The surface this binder covers is made mostly of loops, with a little beta strand alongside them. It belongs to an RlpA-like double-psi beta-barrel domain protein from Microthrixaceae, and the binder is a 64-residue miniprotein. All structures here are models, and every effect on binding comes from a computed interface score rather than from an experiment.

Target sequence: MPTRLNLRRLLGGAAALLLAATGCVSAPRSSTTHYQSGAASYYHVGGGTVAFPRVRTSNGCAHRTAAPGTVLQLRRGNRSTTCVVNDRGPFIRGRIVDLQAHQFRQLGPLSAGVLRGVEVRY

Starting binder sequence: MKKEVEKIFKEIFKKYGTDIAYMILPMEDGSILIAYGKDGEDKKEKYSNLTLEEAEKIAKKIFA

The predicted pose of the binder on its target:
């Protein structure tokens, strides 16, 4: 079985980093070891504090558990984008990632405030 | 001191049984960042030289 099932709902903290590809040729390396589905919101950091300011990026986002510097793969329907974890949050139930406006707009309209049906892989 | 602050927060969290998600993060300058969601808002509060007594008061304020 591809690793998809193992990653979809468990959030595994297993973090096996690994890649135990079964029968495949090395393709499934570090691929996705975590999968979440939920809501995304957006926020403006401005001159405010992020949890990991040493992660130097203009494409930062907030996530509760991924290591600083992790690239999140974000998808909603046929739209997708990425962000680099430099902050912690959101801490509101149902929200799994907090984005900058330019990232959020790639997944849906800012007027929605909160986008449901967002998938996060990393 | 992060571990001791986390222990206090866990004890107070269990006592009040609230549904508030939070995280306690040590910062490089020695301060502690306490992040949590309350009343529909995400909050981050930074404390220098936090004592255990202050941590207990803060936890009670957040979780009450």

Each variant is built on the current lead, the best design so far, and is compared with it. Substitutions always refer to the binder. The first lead is the starting design, which the modelling cannot place on the target with confidence.

The first variant pairs L25M, in the binder's first strand, with D42V, in its third, and is computed to be unfavorable. Methionine is a more flexible hydrophobe than leucine, while valine replaces a negative charge with a small nonpolar branch. Neither the lead nor the variant has a reliable pose, so no contact can be blamed, and the two substitutions cannot be judged separately.

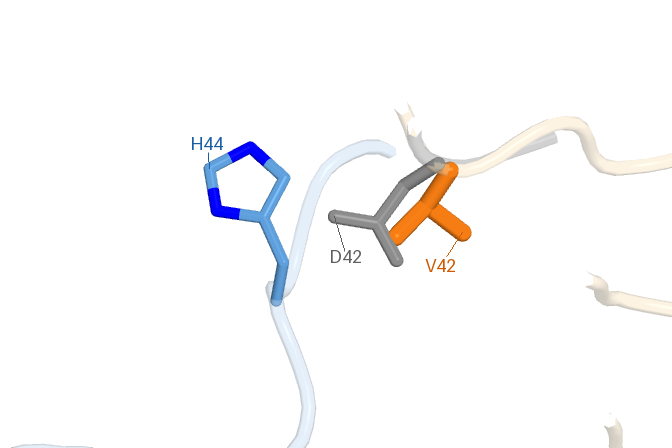
D42V near target H44, with the old binder laid onto the new pose; in close-ups the old side chain is gray, the new one orange and target residues blue. Here and below, any dashes link polar atoms that lie close in one sampled model; the discussion ignores those that don't recur across predictions.

G37N, in the second strand, is expected to hurt. Asparagine puts a polar amide where there was no side chain, and it could in principle form hydrogen bonds. The binder still finds no dependable placement, however, so there is no evidence that the amide gains a partner.

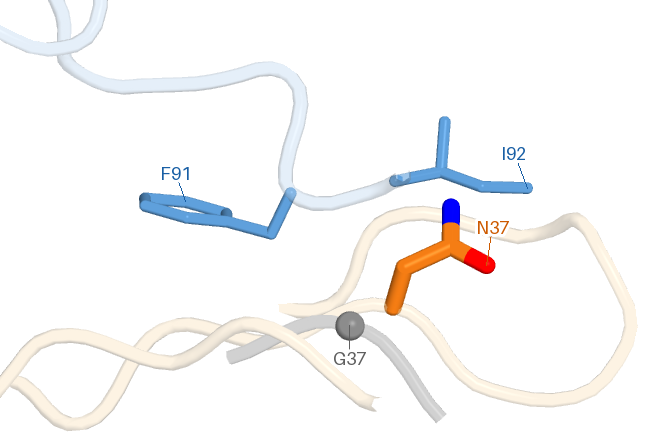
G37N shown with target F91 and I92.

At the same position, G37V is also inferior by the score. Valine usually suits a strand better than glycine does, yet the pose stays uncertain. Since a polar and a nonpolar replacement both fall short, there may be little room for a side chain here, though models this uncertain cannot establish that.

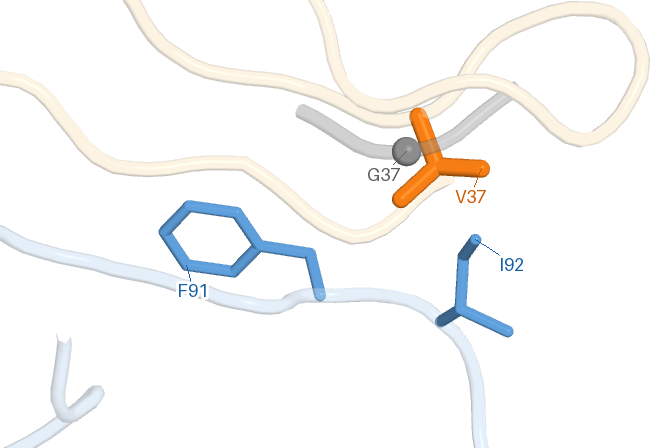
G37V shown with target F91 and I92.

L33K, also in the second strand, is predicted to be damaging. It exchanges a hydrophobic side chain for a long, positively charged one, which is costly to bury unless it meets an acid or other polar partners. That is a possible reason, but there are no trustworthy contacts to check it against.

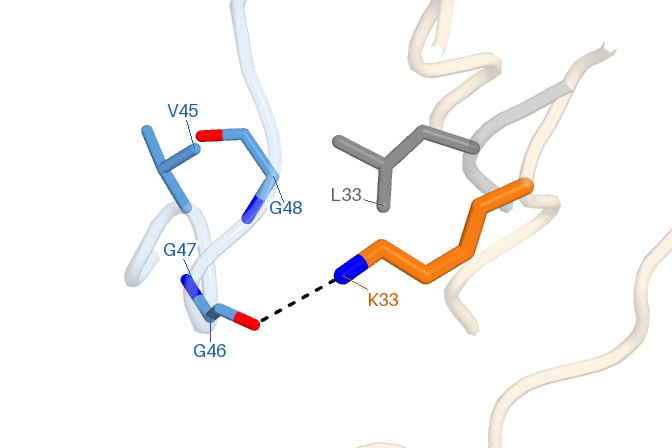
L33K beside target V45, G46, G47 and G48, with the old binder laid onto the new pose.

Combining M27E in the first strand with L33M in the second is expected to reduce affinity. One substitution turns a nonpolar residue into an acid, and the other keeps the hydrophobic character but changes its shape. The complex remains poorly defined, and either change could be responsible.

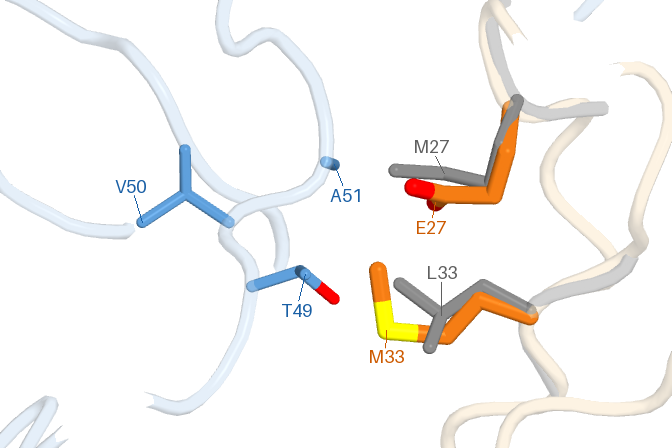
M27E and L33M with target T49, V50 and A51, the old binder laid onto the new pose.

The score ranks the next variant, A21Q with L25E, below the current lead. Position 21 lies in a loop leading into the first strand, and position 25 is within that strand. Both trade a nonpolar side chain for a polar one, which may remove surface useful for packing, but again no credible pose emerges to explain the result.

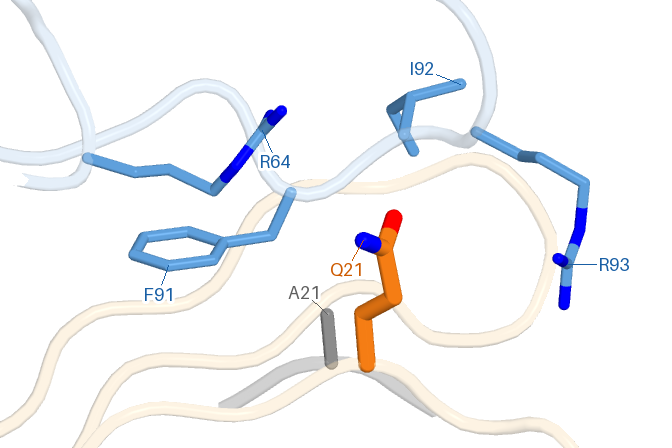
A21Q shown with target R64, F91, I92 and R93.

G40E and E41A together are computed to be unfavorable. In effect, they shift a glutamate back by one place, from the third strand into the preceding loop, and give up a flexible glycine. The binder's placement is as uncertain afterward as before, which leaves the cause open.

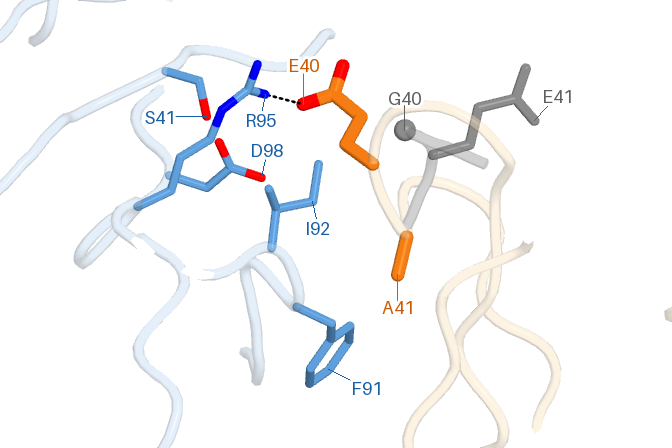
G40E and E41A with target S41, F91, I92, R95 and D98.

A variant carrying M23R and Y36L is expected to hurt. It adds a positive charge to the first strand and removes an aromatic ring from the second. An arginine could be unwelcome among the target's own arginines, and losing a tyrosine could disturb the binder's fold. Without a convincing pose, both ideas are conjecture.

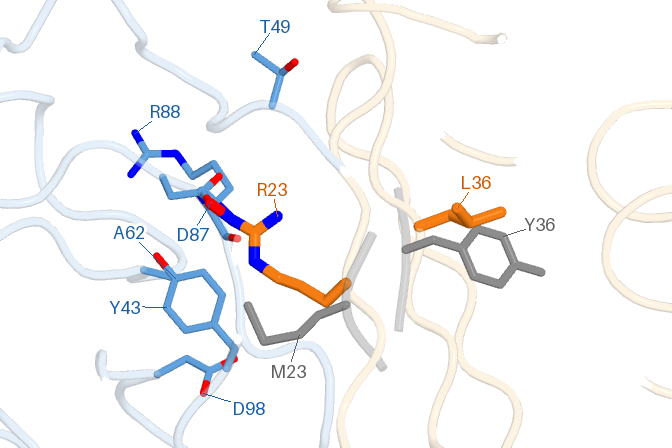
M23R and Y36L with target Y43, T49, A62, D87, R88 and D98, the old binder laid onto the new pose.

A21L together with D42N is predicted to be highly advantageous. Where the starting design had no reliable contacts, this variant settles into a defined pose. Binder L21 lies against target R64, F91 and R93, while binder N42 rests on target P90 and hydrogen bonds to the backbone of F91.

The chemistry is plausible at both positions. Leucine reaches farther than alanine and can pack against an aromatic ring and the nonpolar stems of arginines. Asparagine is about the size of aspartate, but it is neutral and can donate hydrogen bonds as well as accept them. Because the substitutions arrive together, the credit belongs to the pair. Both are carried forward in what is now the current lead.

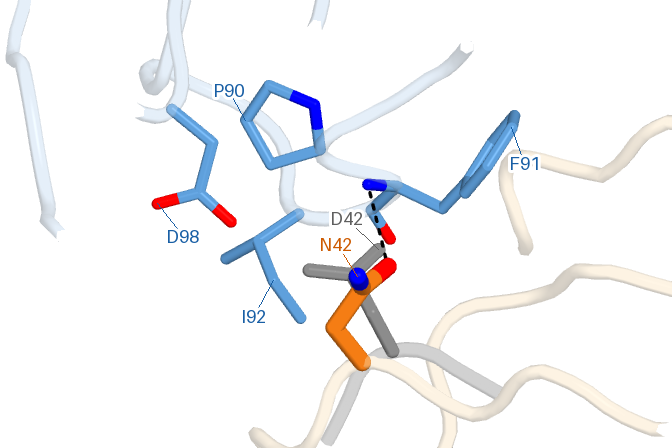
D42N shown with target P90, F91, I92 and D98.

I20N, in the loop just before L21, is expected to reduce affinity sharply. In the lead, binder I20 only grazes target R93, and the asparagine makes no consistent contact with the target. Losing so faint a contact does not account for so large an effect. The isoleucine may instead help hold the binder's own loop in shape, and it is retained.

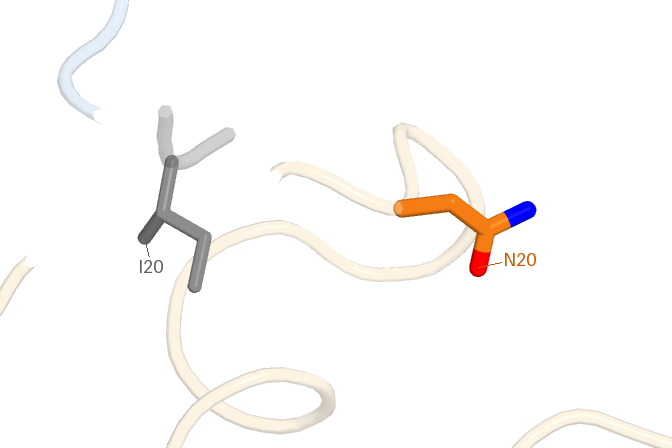
I20N, with the old binder laid onto the new pose and no target residue near enough to be drawn.

The pair M23F and A35L is predicted to be tolerated, leaving the score about level. In the first strand, F23 packs against target R88 and F91, as the methionine did. In the second, L35 meets target F91, as the alanine did. Both side chains grow without acquiring new partners. A flat result from a double substitution can mean that neither matters or that their effects cancel, and the current lead stays unchanged.

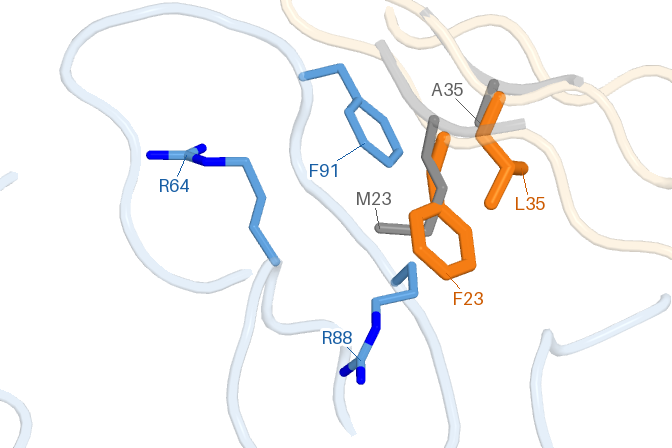
M23F and A35L shown with target R64, R88 and F91.

N42I is computed to be strongly unfavorable. The lead's asparagine packs on target P90 and hydrogen bonds to the F91 backbone, whereas with isoleucine the whole binder loses its well-defined pose. Isoleucine could offer nonpolar surface to the proline, but its side chain cannot form a hydrogen bond. This single substitution suggests that the polar contact, or the asparagine's particular shape, helps fix the binder in place.

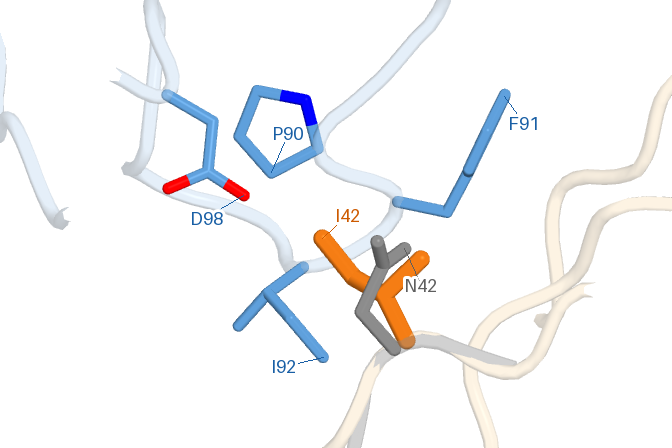
N42I with target P90, F91, I92 and D98, the variant laid onto the earlier design's pose.

E28D combined with N42F is far inferior by the score. In the lead, binder E28 sits in the loop after the first strand, where it lies against target R54 and forms a salt bridge with it. Aspartate keeps the charge but has a shorter reach, and phenylalanine puts a bulky ring in place of the amide at position 42. The pose again becomes unreliable. This agrees with the N42I result, but it cannot tell us whether E28D is harmful alone.

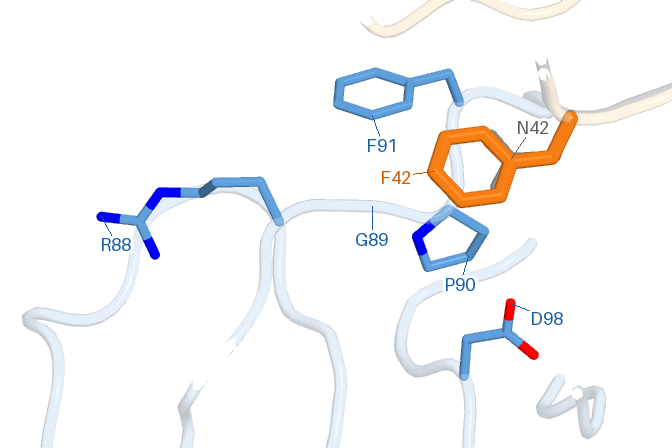
N42F with target R88, G89, P90, F91 and D98, the variant laid onto the earlier design's pose.

G40L, in the loop before the third strand, is expected to hurt. The glycine just brushes target I92, and the leucine makes only glancing contact with I92 and R95. The larger side chain therefore adds little packing. Glycine also permits backbone angles that other residues disfavor, so the loop may pay more in strain than it gains at the interface.

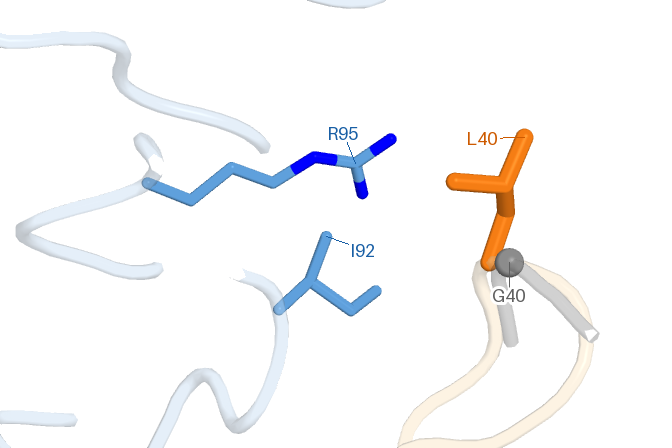
G40L shown with target I92 and R95.

On its own, A35L is expected to enhance affinity. Position 35 packs against target F91 both before and after, so the likely gain is fuller coverage of the same ring by a larger hydrophobic side chain. This also clarifies the earlier pairing with M23F. Since A35L helps alone and the pair was neutral, phenylalanine at 23 appears to cancel the benefit, perhaps because two enlarged side chains crowd each other around F91. A35L is carried forward into the current lead.

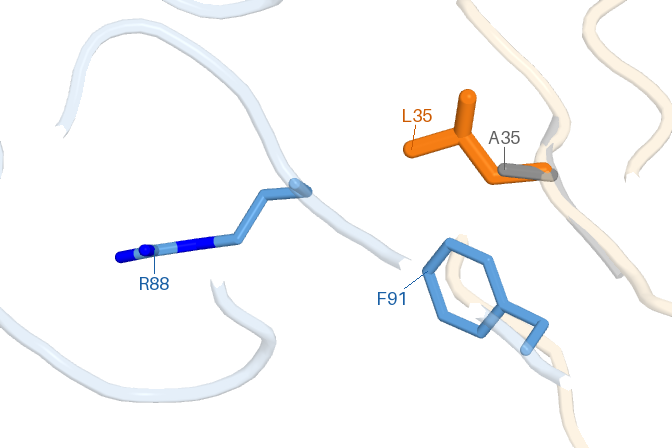
A35L shown with target R88 and F91.

L35I is computed to be unfavorable. The isoleucine keeps the contact with target F91 and also touches R88, but an extra neighbor does not guarantee a better fit. Isoleucine has the same atoms as leucine and branches closer to the backbone, which may present them less well to the ring. Leucine stays.

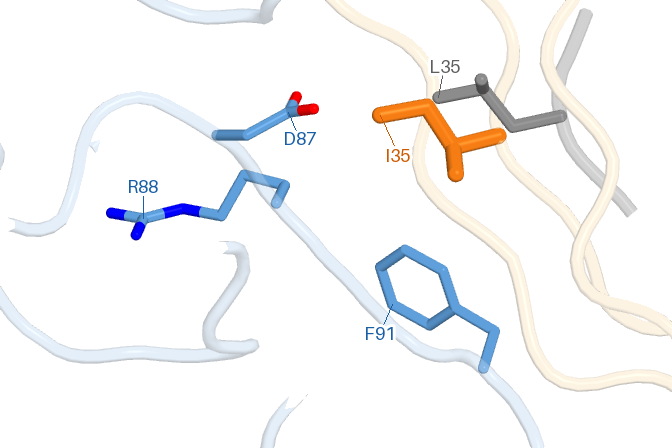
L35I shown with target D87, R88 and F91.

The best design overall carries A21L, A35L and D42N. It is far superior to the starting design by the score, and its interface is predicted with confidence.

Final binder sequence: MKKEVEKIFKEIFKKYGTDILYMILPMEDGSILILYGKDGENKKEKYSNLTLEEAEKIAKKIFA

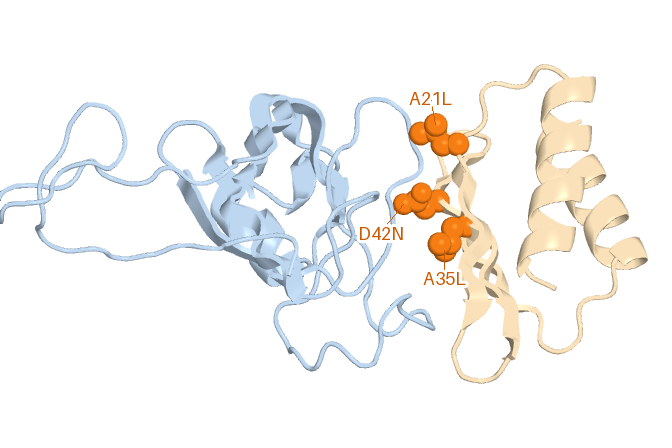
The final complex, with the target in pale blue, the binder in pale orange and the side chains that differ from the start as orange spheres.

For this target, the predictions favor a hydrophobic cluster around F91, supplied by binder L21, M23 and L35. L21 also lies against target R64 and R93, and M23 against R88. Shape matters within this cluster: leucine does better than alanine or isoleucine at 35, and methionine appears preferable to phenylalanine beside it at 23. Nonpolar side chains extend the interface, with binder L25 and M27 on target A51 and binder L33 on T49.

Beside the cluster, the models favor a small neutral amide at position 42. In the final design, N42 packs on target P90 and hydrogen bonds to both the F91 backbone and D98. Binder E28 forms a salt bridge with target R54, and binder K44 forms one with D87 while hydrogen bonding to the T49 backbone. Binder D19 adds a backbone hydrogen bond with target R93. These supporting contacts are modelled, but none of those three residues was tested alone.

The predictions argue against a hydrophobic residue at 42, asparagine in place of I20, and leucine in place of G40, even though the last two positions hardly touch the target. With less certainty, because those variants lacked a reliable pose, they also favor keeping G37 and keeping charges out of the nonpolar strand positions that face the target.